# Shaping a minibinder against an FHA domain-containing protein

The starting design was a helical minibinder of 69 residues, modelled against an FHA domain-containing protein from Planctomycetota. The structures were predictions, and each binding outcome was computed from them rather than measured.

Target sequence: MLGFLRHPLIANRSETQGAMSVAWIDGVGCFWISLAERVAIGGPETPSAKPLHPRETADIAILSDLKRRHATIVRTGEGYLLEAHGPARVAGREVQDRAMLGDGTLIELGRSVRWRFRQPSAWSLSARLDFVSDHRPTQAVDGLVLLADTCLLGPGDENHIVCPDWAGQVLLVRQKDELWCRSRLDLTVNGHRLGSGRRLRSGDVVTGEDLRFRIEERG

Starting design: MSEAERLRRARRIFAIFILAMKDPEEMRRYYREHKEELREFARYARANGIKIKSAEEDLEAVERLLGED

Backbone model:
């Protein structure tokens, strides 16, 4: 048997699956963490409709009147842009094809969906999307992180996930398709000391004196 | 490895070093292993002149604490 087994169902999985994790953070909320270079946003699939090709559906489905694939947020170089497939505004200006996203920029999709784009830290190329309007993804989450290199969790607004009561920061470090936990805090992962760092796998629980969160992979 | 990929790696290495490490022996080993990347990111941050222009100062401060050149 070759070590590079290619099965039709798992071929090219980094392109279409396994690019999303969910963090459940005690006392803070639930956050999607995407590793994808491109994240499509749109309305939910209609159950009675013909199944769509993955490129025809949204990665983030919002309970709204958006097109099924309304916009795509694309990581490019050190920044991000929005590709509009339906009506969109960035910083109050209509987007014809694409627009660059800067820290603090308001994104408006369709008539009423509003998000704020953040790149809150110079230490990371990662971004977060804050929900401004009341629209939420079909799975209830409190925010979305676009993870490029590191995701910062901690008490200040310079973090990608703001955890006001934490004593310090936790870093989720991306290494290829792996997510590693690092921190100056005394933490455990499933009861094992964090040490200099520990890879997180789906279902792992990170615990400290006044913090606890769990990571699950979706896909 | 492209320039963009090298910088992304260097930024990650810098963030880990400055934000997530506390044990001096581990920090010395990590610094020696990644010195080129740490200095590459510090130079890049200075050249871009914004929130990250202090990265060289932060690295130099840590180097002094560790007794590294």
């Amino acid at each position: 048997m070759l070590g590079f087994l290619r099965h039709p169902l798992i071929a090219n999985r980094s392109e279409t699956q396994g690019a999303m994790s969910v963090a459940w953070i005690d006392g803070v909320g639930c956050f999607w963490i995407s590793l994808a270079e491109r994240v499509a946003i749109g309305g939910p699939e209609t159950p009675s409709a013909k199944p769509l090709h993955p490129r025809e559906t949204a990665d983030i489905a919002i309970l709204s009147d958006l097109k099924r694939r309304h916009a795509t947020i694309v990581r490019t170089g050190e920044g991000y842009l929005l590709e509009a497939h339906g009506p969109a505004r960035v910083a109050g200006r209509e987007v014809q094809d694409r627009a660059m996203l800067g820290d603090g920029t308001l994104i408006e999709l369709g008539r009423s969906v509003r998000w704020r784009f953040r790149q809150p830290s110079a230490w990371s190329l990662s971004a977060r999307l804050d929900f401004v309007s009341d629209h939420r993804p079909t799975q209830a989450v409190d925010g979305l992180v676009l993870l490029a290199d590191t995701c910062l969790l901690g008490p200040g607004d310079e973090n990608h996930i703001v955890c006001p009561d934490w004593a310090g920061q936790v870093l989720l470090v991306r290494q290829k398709d792996e997510l590693w936990c690092r921190s100056r805090l005394d933490l455990t992962v499933n009861g094992h000391r964090l040490g200099s760092g520990r890879r997180l796998r789906s279902g792992d629980v990170v615990t400290g004196e006044d913090l606890r969160f769990r990571i699950e992979e979706r896909g | 490895m492209s320039e963009a990929e090298r910088l992304r790696r260097a930024r990650r290495i810098f963030a880990i070093f400055i934000l997530a490490m506390k044990d001096p022996e581990e920090m010395r080993r990590y610094y020696r292993e990644h010195k080129e990347e740490l200095r590459e990111f510090a130079r890049y941050a200075r050249a871009n002149g914004i929130k990250i222009k202090s990265a060289e100062e932060d690295l130099e401060a840590v180097e002094r604490l560790l007794g590294e050149d």

The binder's first helix lay across a target loop (A122 to L125) and neighbouring strands (L171, V173, R182). Binder R11 formed a salt bridge with target E78, while the helix's end and the following loop hydrogen-bonded to target R184.

## Round 1: I18A and K51D

The I18A/K51D variant was predicted to bind better than the starting design and became the current lead. Like isoleucine, A18 packed against target W123 and hydrogen-bonded through its backbone to target R184. Position 51 had no lasting contact before or after. Binder A20 newly reached target S183, so the smaller alanine may have let the helix settle, though neither mutation was isolated.

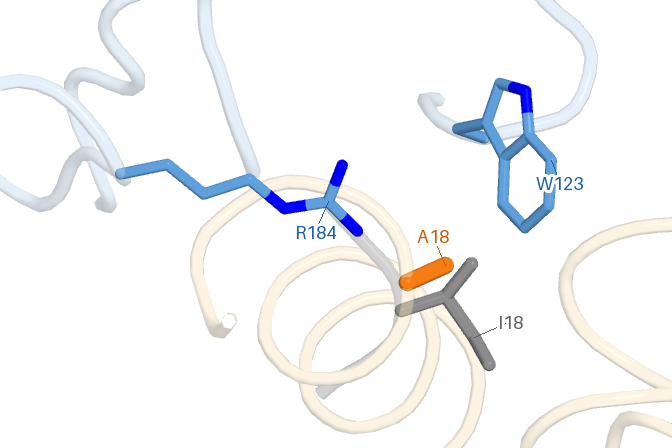
I18A beside target W123 and R184, with the old side chain gray, the new one orange and target residues blue. The close-ups each come from a single predicted structure, whose polar contacts are dashed; the text counts only contacts that most of the models share.

## Round 2: L7M and F14L

Bearing L7M and F14L, the binder was predicted to bind far less strongly, and the lead stayed. Binder L7 had only grazed target E78, while F14 had rested on target W123. The variant could not be placed reliably; losing the aromatic pairing is one possible cause.

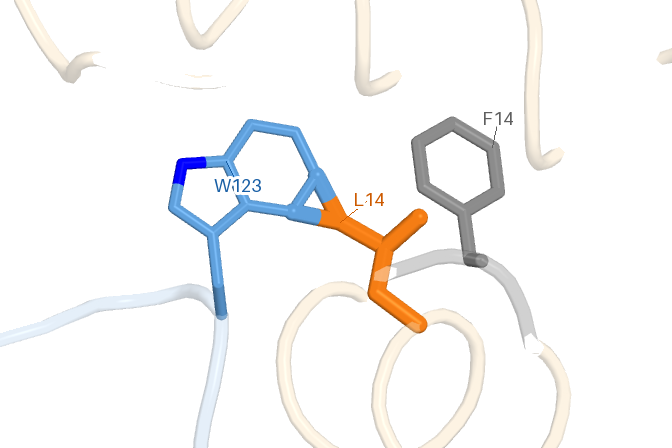
F14L beside target W123.

## Round 3: R11F and Y44N

Computed against the lead, R11F with Y44N was strongly negative for binding and was dropped. Binder R11 had paired with target E78, hydrogen-bonded to the A122 backbone and lain along W123 to L125. Binder Y44 had also hydrogen-bonded to E78. No dependable model emerged, but phenylalanine lacks arginine's polar groups, and asparagine may be too short to replace tyrosine.

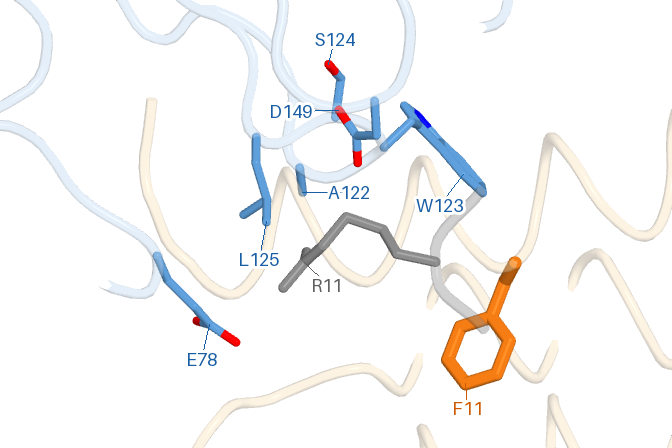
R11F laid onto the earlier pose, near target E78 and A122 to L125.

## Round 4: L7I and R11F

The predicted effect of L7I with R11F was a large reduction in binding, so the pair was discarded. Placement was again uncertain, although binder Y44 remained. Since L7 had made only marginal contact, suspicion fell on the repeated loss of R11.

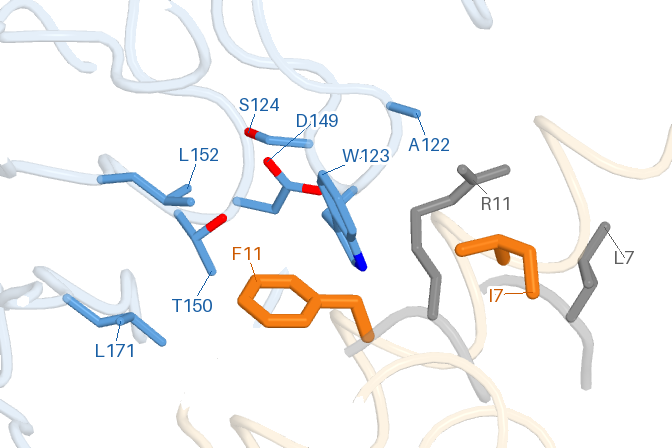
R11F and L7I, with target A122 to S124 and D149.

## Round 5: L7F and L19W

The L7F/L19W variant was expected to bind far worse and was dropped. Binder L19 had nestled among target W123, L152 and L171, its backbone bonded to R184. Tryptophan's double ring may fit poorly there, but without a trustworthy model, L7F could not be cleared.

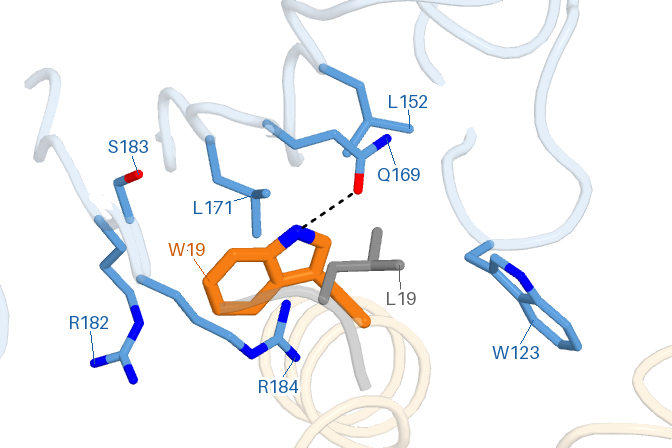
L19W among target W123, L152 and L171.

## Round 6: M21L and Y44H

With M21L and Y44H, predicted binding strength was about unchanged, and the lead stayed. Binder L21 kept the backbone bond to target R184, and H44 replaced tyrosine as a hydrogen-bond partner for target E78. Binder K22 switched its bond from the backbone of target R184 to that of G195, and binder A20 left target S183.

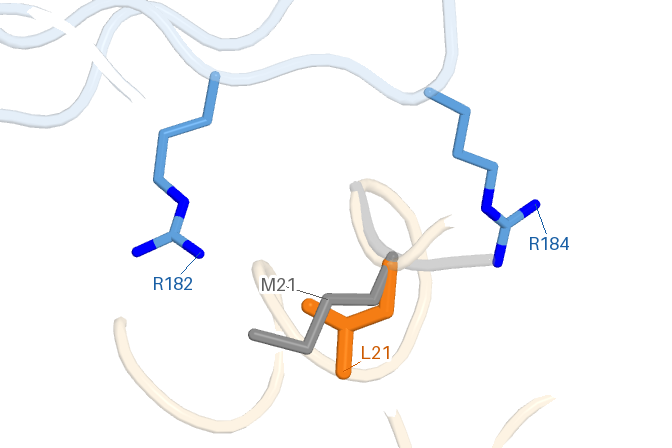
M21L near target R182 and R184.

## Round 7: A20N and I52M

Computed against the lead, A20N with I52M was negative for binding and was set aside. Binder N20 kept alanine's contact with target S183 but lost R182, while M52 touched target W123 as isoleucine had. Binder A18 and K22 both let go of target R184. That loss apparently outweighed new bonds from binder R8 to target E37 and from binder R12 to the target R174 backbone.

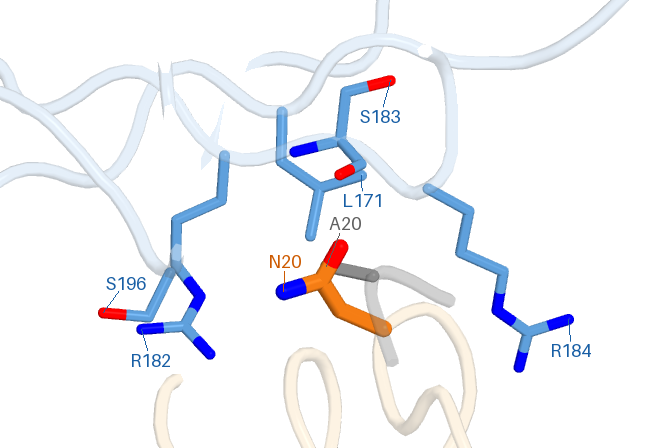
A20N beside target R182, S183 and R184.

## Round 8: A18V and L19R

The modelled effect of A18V with L19R was a steep reduction in binding, and the lead held. Both binder positions had touched target W123 and R184, but the variant's arrangement was unclear. Arginine may have brought an unwelcome charge to the greasy patch, and branched valine may have crowded the helix's end.

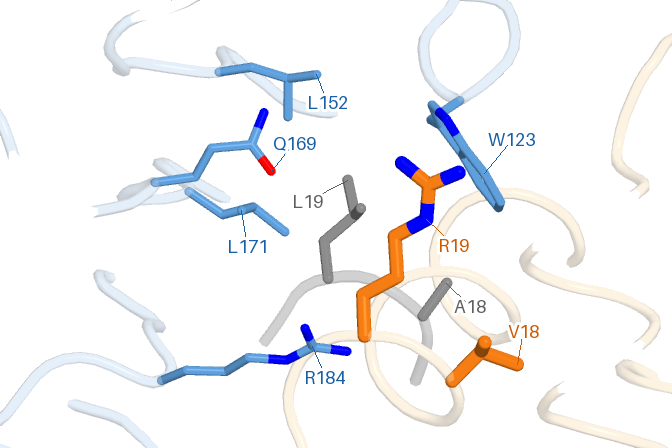
L19R and A18V laid onto the earlier pose, near target W123, L171 and R184.

## Round 9: I16Y and L19H

The I16Y/L19H variant was predicted to bind much worse and was dropped. Binder I16 had rested on target V173 and R182, near L19's hydrophobic site. Two rings with polar groups may have disturbed this aliphatic packing, though no credible complex was available to check.

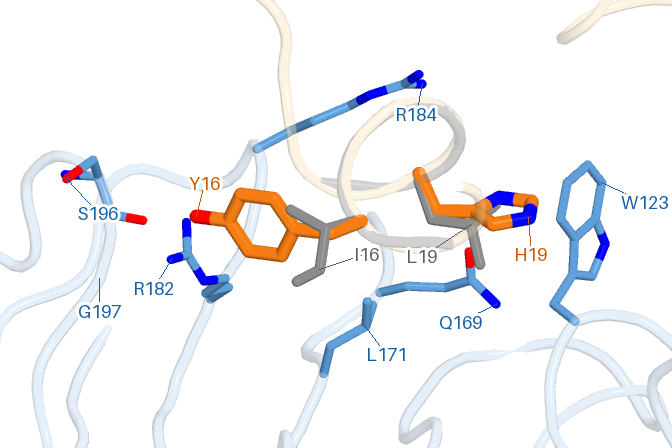
I16Y and L19H laid onto the earlier pose, near target W123, L171 and R182.

## Round 10: K22E and F41L

Bearing K22E and F41L, the binder was expected to bind far less strongly, leaving the lead in place. Binder K22 had lain against target R184 and donated a hydrogen bond to its backbone, which glutamate's side chain normally cannot do. Binder F41 had only brushed target A122, but might have supported the fold. The variant's position remained unresolved.

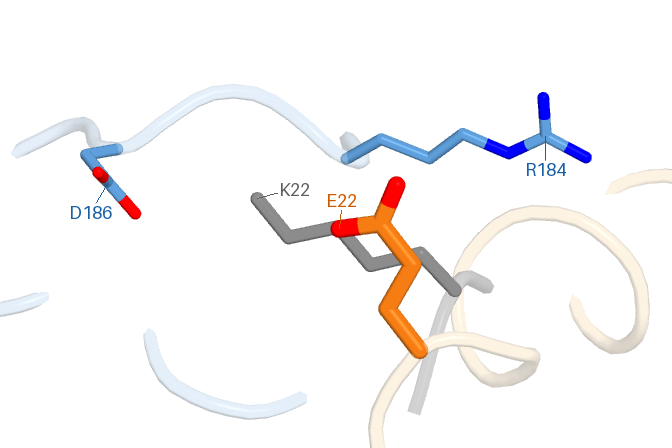
K22E laid onto the earlier pose, near target R184 and D186.

## Round 11: R8I and A20S

Computed against the lead, R8I with A20S was flat for binding and was not kept. Binder I8 packed on target L125 as arginine had. Binder S20 left target S183 but added a hydrogen bond to R182, which also gained a salt bridge from binder E26. Binder A15 lost target W123, so gains and losses may have cancelled.

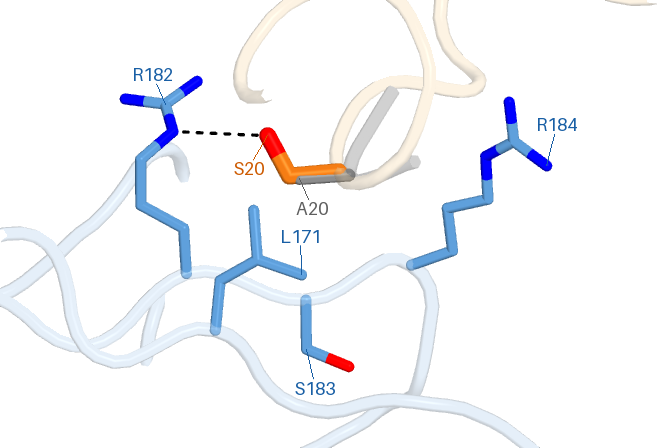
A20S beside target R182 and S183.

## Round 12: R12M and A15T

The predicted effect of R12M with A15T was an improvement, and this variant became the current lead. Binder M12 kept arginine's contact with target V173, offering it an uncharged partner. T15 retained alanine's packing on target W123 and added a hydrogen bond to its backbone. Binder D51's backbone also bonded to W123 and binder I50 reached target A122, while binder A55 lost W123. A closer grip on this loop plausibly helped, but the credit belonged to the pair.

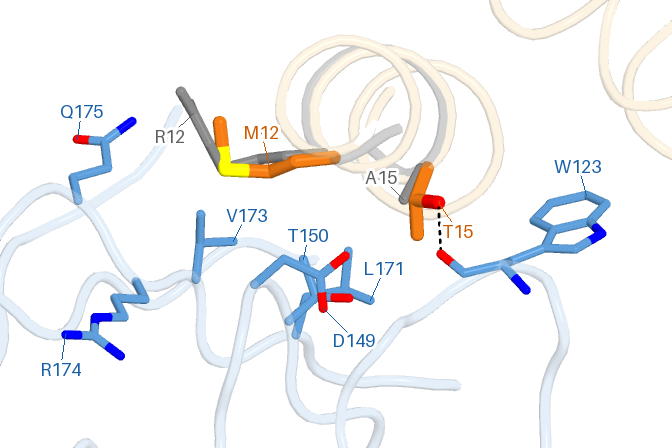
R12M and A15T near target V173 and W123.

## Round 13: F17M and L19T

The F17M/L19T variant showed no predicted gain or loss and was not kept. Binder position 17 still only skimmed target R184. T19 gave up leucine's contacts with target W123, L152 and L171 and touched Q169 instead. Binder I16 reached target L171 and binder R8 formed a salt bridge with target D149, perhaps compensating.

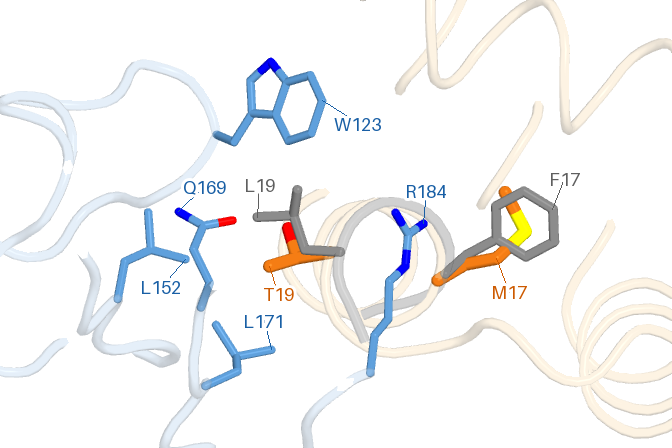
L19T and F17M near target W123, Q169, L171 and R184.

## Round 14: K22R and R43E

With K22R and R43E, the binder was predicted to bind far less strongly, and the pair was dropped. No reliable arrangement was found. Arginine kept the charge of binder K22, but its broader tip may not suit the target R184 backbone. Binder R43 had no lasting target contact, although reversing its charge could have acted indirectly.

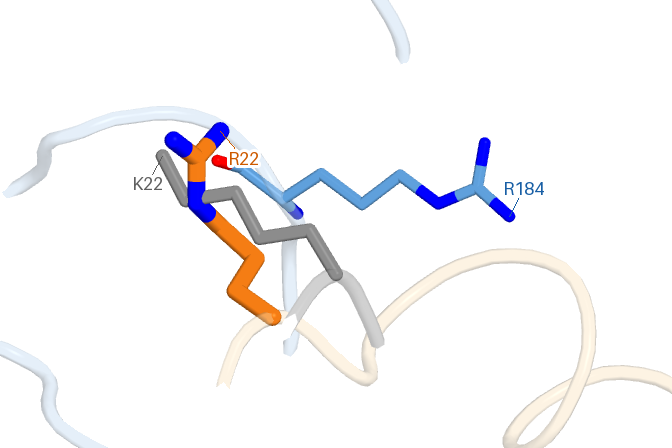
K22R laid onto the earlier pose, beside target R184.

## Round 15: R11I and D51T

Computed against the lead, R11I with D51T was negative for binding and was discarded. Binder I11 still packed on target W123 and L125, but lost the bonds to E78 and A122. Binder Y44 also released target E78, and T51 lost the backbone bond to target W123. As with R11F, hydrophobic packing seemed a poor substitute for arginine's polar contacts.

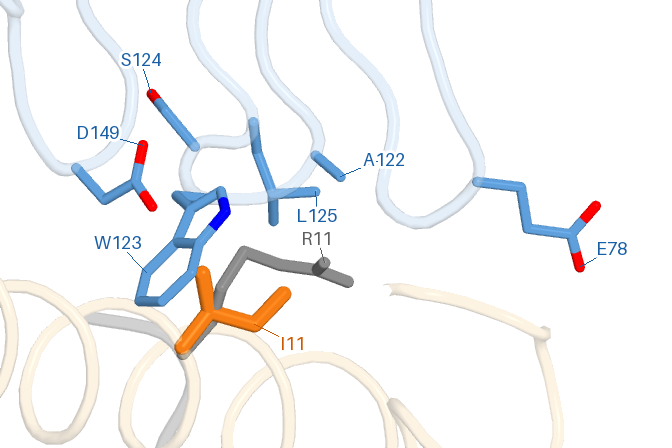
R11I near target E78 and A122 to L125.

## Round 16: L19Y and V62A

The modelled effect of L19Y with V62A was neutral, so the lead stayed. Binder Y19 kept target W123 and L152, traded L171 for Q169 and made a backbone bond to R184, while binder K22 lost its bond there. Binder R8 and T15 reached target D149 and T150, respectively, and position 62 stayed clear of the interface. Size alone therefore could not explain the earlier losses involving position 19, which also had different partner mutations and an earlier lead.

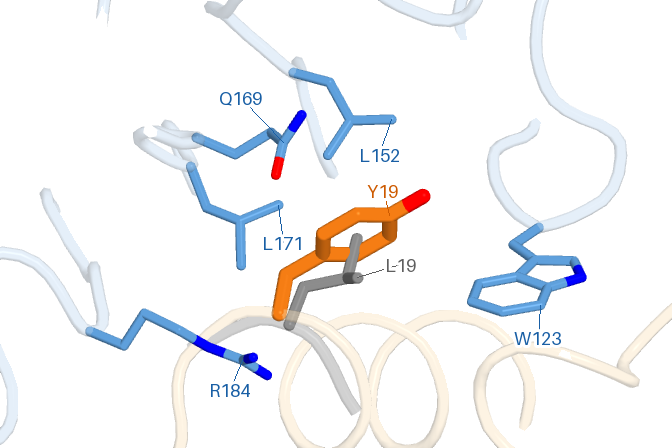
L19Y among target W123, L152 and Q169.

## Round 17: M21I and D51K

The M21I/D51K variant was predicted to bind about equally well and was not adopted. Binder I21, like methionine and leucine, bonded to target R184 through its backbone, which probably explains the tolerance. K51 lost the backbone bond to target W123, perhaps offset by a salt bridge from binder R8 to target D149.

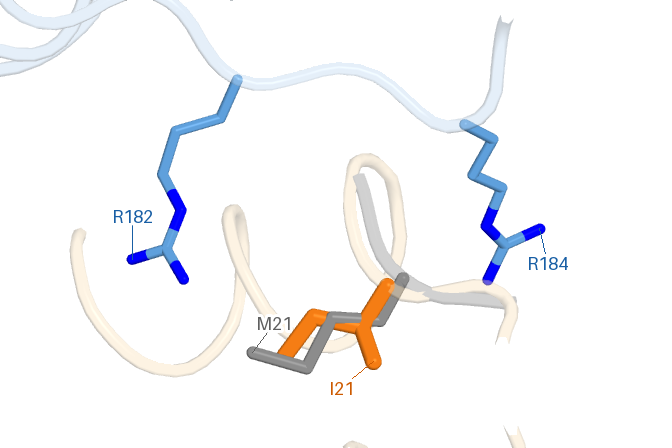
M21I near target R182 and R184.

## The resulting design

The best design came from round 12 and carried R12M, A15T, I18A and K51D. It was predicted to bind far better than the start, with a confidently modelled interface.

Final design: MSEAERLRRARMIFTIFALAMKDPEEMRRYYREHKEELREFARYARANGIDIKSAEEDLEAVERLLGED

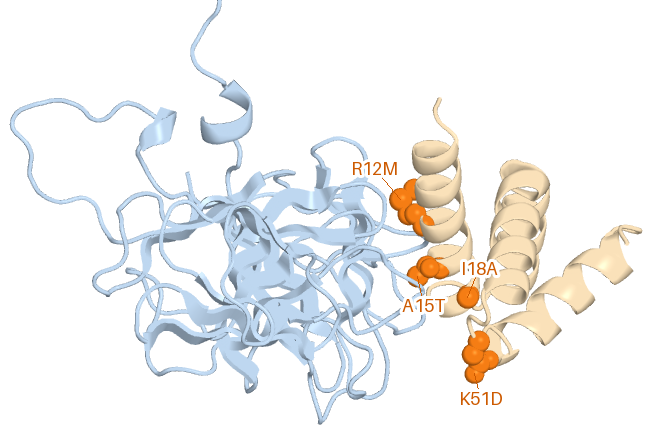
The final complex, with the target pale blue, the binder pale orange and mutated side chains as orange spheres.

## What this target wants

The predictions favored a first helix anchored at target E78, W123 and R184. Binder position 11 did best as arginine, bonding to E78 and the A122 backbone, with tyrosine or histidine at 44 also serving E78. Around target W123, they favored a small hydroxyl-bearing residue at binder position 15 and alanine at 18. Hydrophobic binder M12 and I16 suited target V173.

Leucine at binder position 19 covered target W123, L152 and L171, though threonine and tyrosine were tolerated. Beside target R182 to R184, the models favored a small residue at binder position 20, an available backbone at 21 and lysine at 22.

The clearest change to avoid was a hydrophobic replacement for binder R11. Variants replacing binder L7, F14, I16 or K22, or placing tryptophan, arginine or histidine at 19, also had much weaker predicted binding. Because every mutation came with a partner, these remain warnings about combinations rather than verdicts on single residues.